The surface we are looking at is mostly helical, with a short strand and a loop along its edge, and it mixes hydrophobic side chains with many charged ones. It belongs to an ATP-cone domain-containing protein from a Candidatus Parcubacteria bacterium, and our binder is a nanobody. No experiment stands behind what follows: every structure and every outcome is a computed prediction.

Here is the target, which may be a single domain of the protein: MITVIKKGGEVEAFNLNKIKKSLVSVIERTDLSQEKKNEIVEKITKKILKFAKRRKEIFTSEIEALILMELEKECSQAMKIWREYRLAKVENP

And here is the starting nanobody: QVQLQESGGGLVQAGGSLRLSCAASGNTSDFSGVGWYRQAPGKEREFVAAILRDGTAAYADSVKGRFTISRDNAKNTVYLQMNSLKPEDTAVYYCASGIDFYWGQGTQVTVSS

Computed backbone of the complex, before any changes:
Amino acid sequence: MITVIKKGGEVEAFNLNKIKKSLVSVIERTDLSQEKKNEIVEKITKKILKFAKRRKEIFTSEIEALILMELEKECSQAMKIWREYRLAKVENP
Amino acid sequence: QVQLQESGGGLVQAGGSLRLSCAASGNTSDFSGVGWYRQAPGKEREFVAAILRDGTAAYADSVKGRFTISRDNAKNTVYLQMNSLKPEDTAVYYCASGIDFYWGQGTQVTVSS
């Protein structure tokens, strides 16, 4: 079982669907075609899963950094939206 | 392919500073965001900091306020400035571009009390 260590030390199970939902929410706000949006979500989701399978534990900050780096490669608009989305979520618990 | 080489590690007393370098070679036109990771003996590799192509930085909570990541695109190099070092920062430090399943030798940082 892969576990995620959150900010503050809380532990939860790795949940790929939770990550995918966040990616979809961000990607839908871009100017990309629907085909490209789907392609990017699937590509990044697969990479994150492959990375996570090598680990027993992963920090939330680690997953966030990986997502940001992969989004920057695919679509800088999406990366900037993700950054703002995650900041707003943290500041408005 | 971009190849990354870590350097700048060493022995330092607690409270001291070190600057690590991550130099890129090969096909640097694909030089994207870079992450620093570290691994202490008997522990899993953990995230330290990342810097994106546009200069946006992210940090692990354990190093915020003490470490600064920066990049010099003219030299194709990413730096990790480590201040106020603590014994728990002792580890081998690695850099990687994006999600990478291949790790170099890293650079040893040892912080003595």

Residues are numbered straight along each chain, without an antibody scheme. Each mutant is built on the current lead and compared with it. We begin with the starting design, which the model cannot place on the target with confidence.

The first mutant is Leu52Asp, in the binder's CDR2, where the leucine has no contacts we can trust. The change is predicted to weaken binding. Trading a greasy side chain for an acid leaves the placement uncertain, so there is no structural explanation to offer.

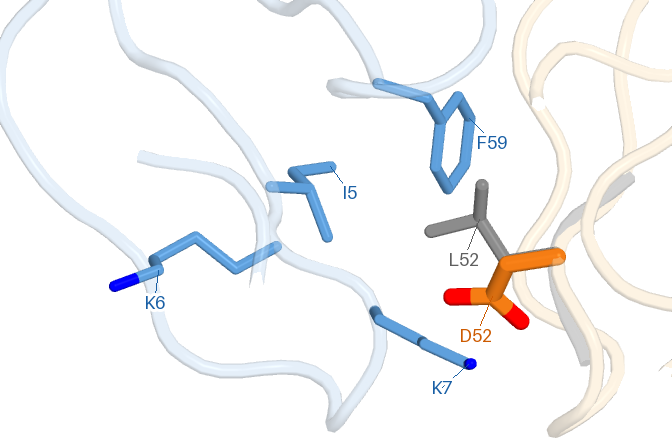
Leu52Asp near the target's Ile5, Lys6, Lys7 and Phe59, with the old binder laid onto the new pose; the old side chain is gray, the new one orange and the target blue. Dashes in these pictures mark polar contacts in a single prediction; some don't hold up in repeat predictions, and the text doesn't count them.

Now to CDR1 and Gly33Trp, which puts the largest side chain in place of a glycine with no known partner. This mutant is less likely to bind, by the model. The added aromatic surface finds no dependable home on the target.

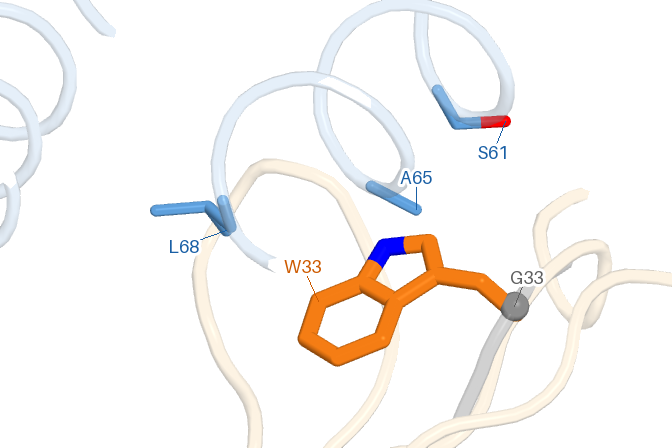
Gly33Trp with the target's Ser61, Ala65 and Leu68, the old binder superimposed on the new pose.

Gly33Glu gives that same glycine a flexible, negatively charged side chain. The modelled interface deteriorates. The pose is still unsettled, so we cannot tell whether size, charge or lost backbone freedom is responsible.

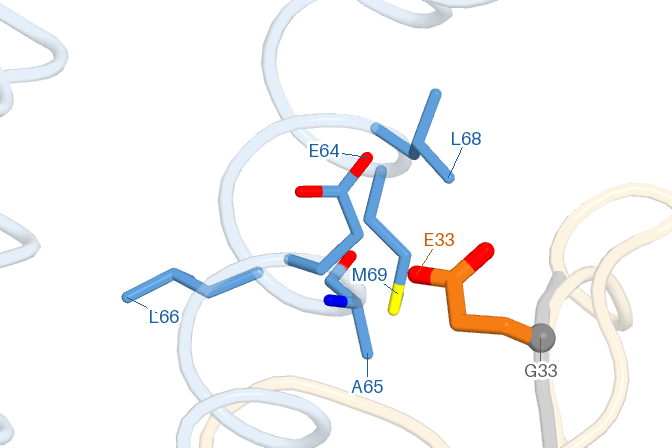
Gly33Glu with the target's Glu64, Ala65, Leu66, Leu68 and Met69, the old binder laid onto the new pose.

Next door is Val34Trp, again at a residue without established contacts. The change is predicted to destabilize the complex, and no reliable pose emerges. This position often points into a nanobody's core, where tryptophan might be hard to fit.

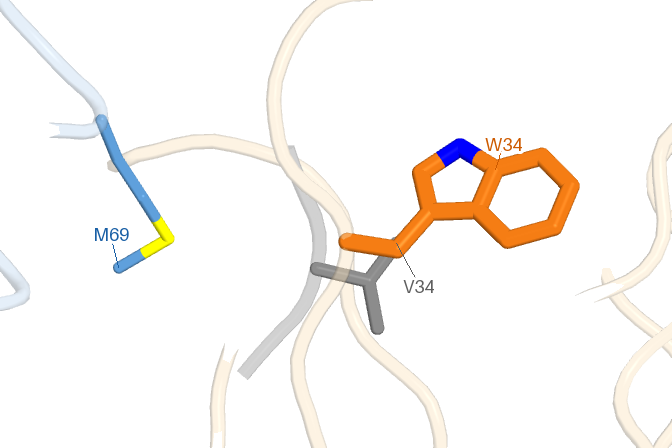
Val34Trp and the target's Met69.

Leu52Asn returns to the CDR2 leucine, still without a known partner, and makes it polar but neutral. Predicted binding weakens, and the docking remains uncertain. Since asparagine and aspartate both fall short, losing the hydrophobic side chain may matter more than gaining a charge.

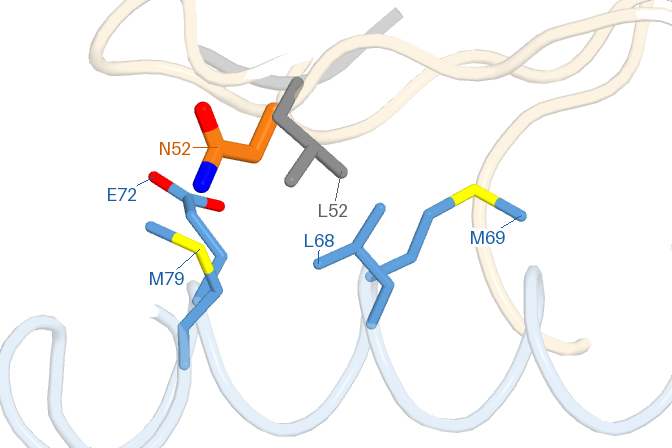
Leu52Asn with the target's Leu68, Met69, Glu72 and Met79.

Asp54Asn removes a charge from CDR2 while keeping nearly the same shape; the aspartate's partners are so far undefined. By the model, the mutant is less likely to bind. The charge may be useful, though there is no trustworthy pose to show how.

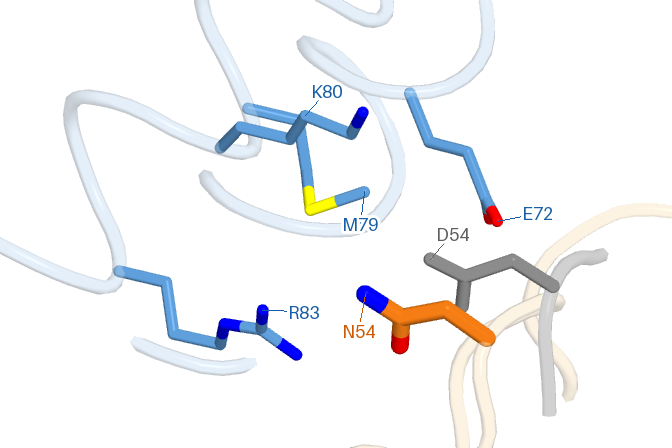
Asp54Asn with the target's Glu72, Met79, Lys80 and Arg83.

In CDR3, Gly98Asn adds a small polar side chain to a glycine with no assignable contacts. The modelled interface deteriorates. The nanobody still has no settled position, and the cause stays open.

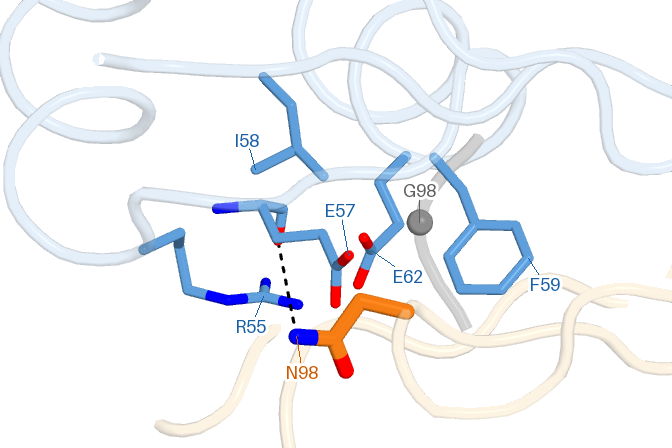
Gly98Asn with the target's Arg55, Glu57, Ile58, Phe59 and Glu62, the old binder overlaid on the new pose.

One residue earlier, Ser97Arg replaces a short serine, likewise without known contacts, with a long, basic side chain. This is predicted to strengthen binding, and the mutant becomes the current lead. We now have a confident pose, in which the binder's Arg97 lies against the target's Lys73 and makes a backbone hydrogen bond with it. Both residues are positive, so this is no salt bridge. More plausibly, the hydrogen bond and the packing of long side chains help to seat the loop.

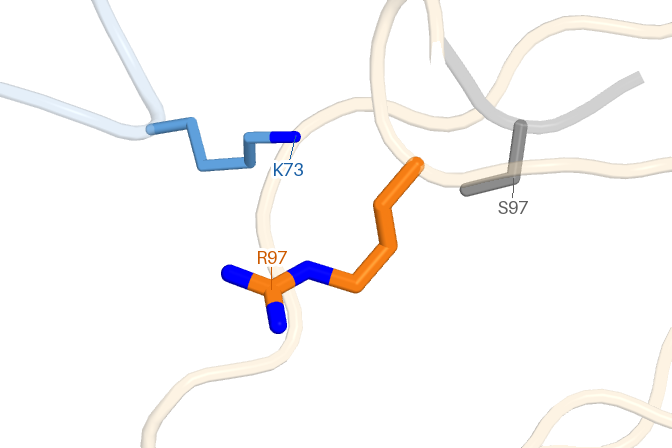
Ser97Arg and the target's Lys73.

With Arg97 in place, we try Gly98His. The glycine only grazes the target's Met69 and Glu70. The change is predicted to destabilize the complex severely, and the model can no longer place the binder with confidence. A glycine that touches so little may be sitting where there is no room for a ring.

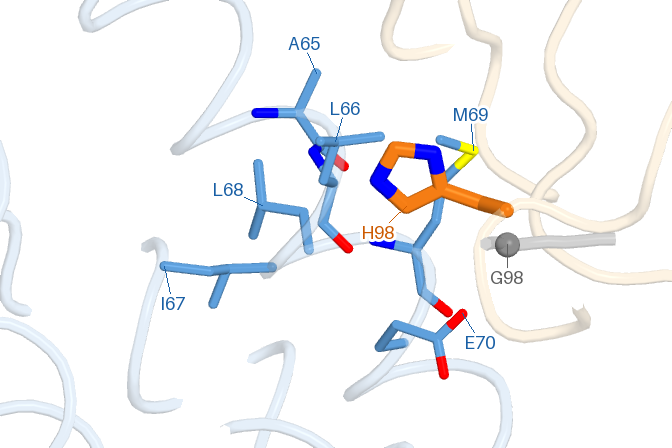
Gly98His laid onto the earlier design's pose, with the target's helix from Ala65 through Glu70.

Gly33Pro takes us back to CDR1, where the glycine now makes a backbone hydrogen bond with the target's Glu72. The modelled interface improves greatly, and this is our new current lead. The proline gives up that bond and nestles against the target's Met69, Glu72 and Lys73.

The effects spread well beyond the loop. The binder's Arg45 gains a backbone hydrogen bond with the target's Arg55, while the binder's Phe47 gains one with the target's Glu62 and settles against its Met69. In exchange, the binder's Ser32 stops packing against the target's Glu72, and the binder's Asp100 loses its salt bridge to the target's Lys73. A compact, nonpolar ring that stiffens the loop probably suits this spot. Tryptophan and glutamate offered no such thing, although they were tried before Arg97 was present.

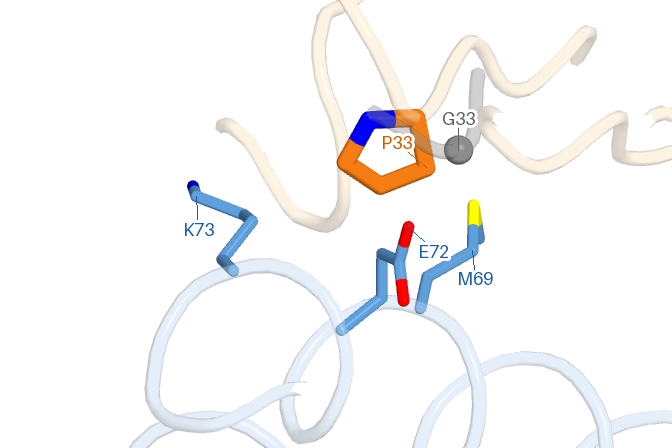
Gly33Pro with the target's Met69, Glu72 and Lys73.

On the design carrying Pro33 and Arg97 comes Gly98Arg. Here the glycine brushes the target's Met69, Glu70 and Lys73. The mutant is far less likely to bind, by the model, and its pose becomes unreliable. Arginine could in principle pair with the target's Glu70, but its bulk probably cannot fit so close to the helix.

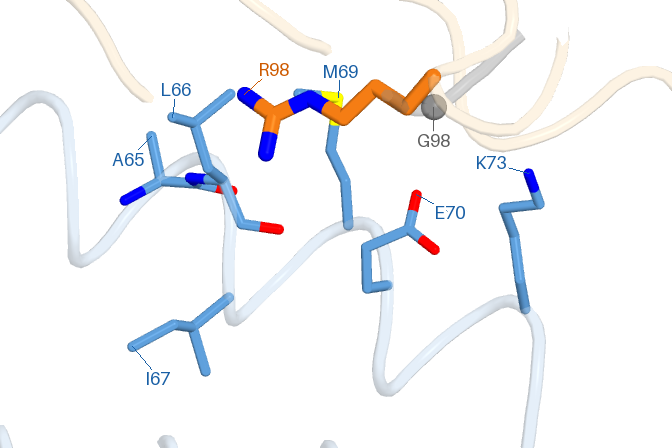
Gly98Arg laid onto the earlier design's pose, with the target's Ala65, Leu66, Ile67, Met69, Glu70 and Lys73.

Gly98Pro puts a rigid ring in place of that same lightly touching glycine. Predicted binding weakens sharply, and again the pose is lost. Asparagine, histidine, arginine and proline have all fared worse than glycine here, which suggests that the position needs either minimal size or a backbone shape that only glycine adopts easily.

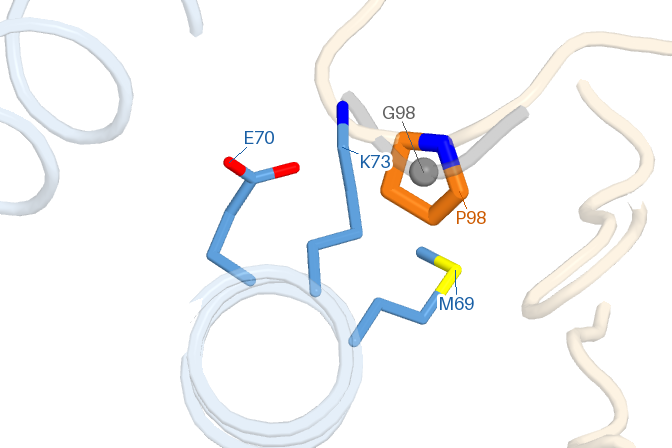
Gly98Pro superimposed on the earlier design's pose, with the target's Met69, Glu70 and Lys73.

In CDR2, Thr56Phe replaces a threonine that hydrogen-bonds to the target's Arg83. The change is predicted to stabilize the complex, so it joins Pro33 and Arg97 in the current lead. The phenylalanine rests against the target's Leu68 and Arg83. The threonine's hydrogen bond is gone, as is a salt bridge between the binder's Arg53 and the target's Glu72. Covering a leucine and the flank of an arginine with an aromatic ring is apparently worth more than those polar links, which have to compete with water.

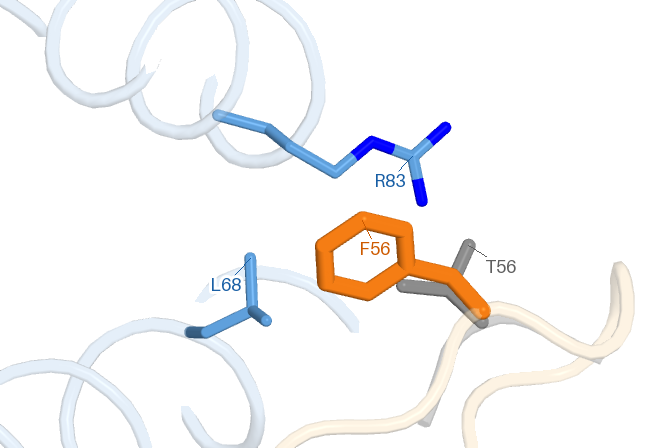
Thr56Phe with the target's Leu68 and Arg83.

Gly35Arg, at the end of CDR1, replaces a glycine that makes only glancing contact with the target's Met69. The modelled interface deteriorates badly, leaving no dependable pose. The likely reason is that the glycine leaves space for that methionine, and a long, charged side chain would crowd it.

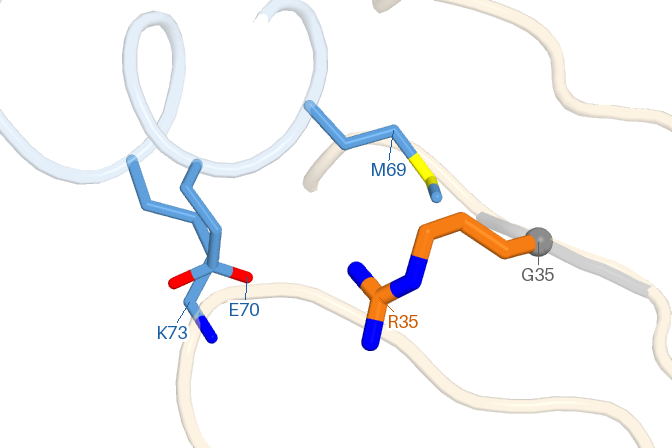
Gly35Arg laid onto the earlier design's pose, with the target's Met69, Glu70 and Lys73.

Pro33Asp exchanges the ring that sits against the target's Met69, Glu72 and Lys73 for a small acid. This is predicted to weaken binding drastically, and the placement becomes uncertain. Aspartate would give up the proline's rigidity and nonpolar packing while bringing a negative charge close to the target's Glu72. That reading also fits the earlier result with glutamate.

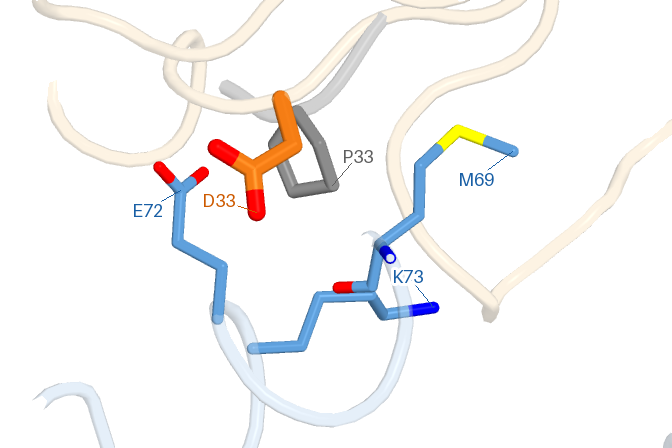
Pro33Asp overlaid on the earlier design's pose, with the target's Met69, Glu72 and Lys73.

Arg53Ser shortens a CDR2 residue that makes a backbone hydrogen bond with the target's Glu72. The model finds this mutant less likely to bind. The serine keeps that bond and adds another to the same glutamate, and the binder's Asp100 gains a salt bridge with the target's Lys50. However, the binder's Tyr37 comes away from the target's Phe51 and Leu66, and the binder's Phe47 from the target's Met69. The lost hydrophobic packing probably outweighs the polar gains, though the contacts do not explain why the effect reaches so far.

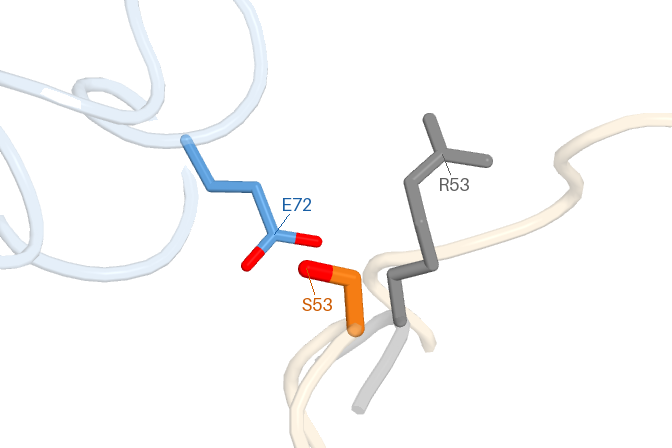
Arg53Ser and the target's Glu72.

The best design overall is therefore Gly33Pro+Thr56Phe+Ser97Arg. It has a confidently modelled interface and is far more likely to bind, by the model, than the starting nanobody.

Its sequence is: QVQLQESGGGLVQAGGSLRLSCAASGNTSDFSPVGWYRQAPGKEREFVAAILRDGFAAYADSVKGRFTISRDNAKNTVYLQMNSLKPEDTAVYYCARGIDFYWGQGTQVTVSS

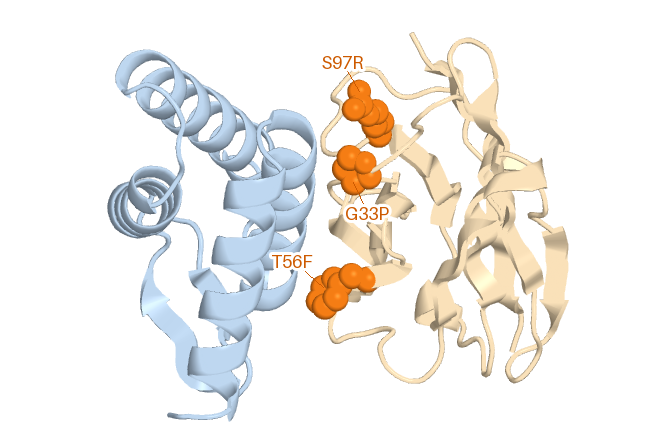
The whole final complex, with the target pale blue, the binder pale orange and the side chains that differ from the start as orange spheres.

So what does this target want? The predictions favor nonpolar cover over its helices, centered on its Met69, which the binder surrounds with Pro33, Phe47, Ala50 and Leu52. The binder's Leu52 also reaches the target's Leu68 and Met79, and an aromatic ring at binder position 56 covers the target's Leu68 and Arg83. On the other side, the binder's Tyr37, Ile99 and Phe101 together cover the target's Lys47, Lys50, Phe51 and Leu66. Framework residues thus share the work with the loops, although only some of these positions were varied.

Around that core, the predictions favor well-placed polar links. The binder's Asp54 forms a salt bridge with the target's Arg83, which may be why the acid was preferred to asparagine. Backbone hydrogen bonds join the binder's Arg45, Phe47, Arg53, Arg97 and Ile99 to the target's Arg55, Glu62, Glu72, Lys73 and Glu70, respectively. At binder positions 53 and 97, arginine is preferred to serine.

Finally, the predictions favor keeping the binder's glycines at 35 and 98 and its proline at 33. They argue against acids at 33, tryptophan at 33 or 34, short polar residues at 52, and extra hydrogen bonds that come at the cost of hydrophobic packing.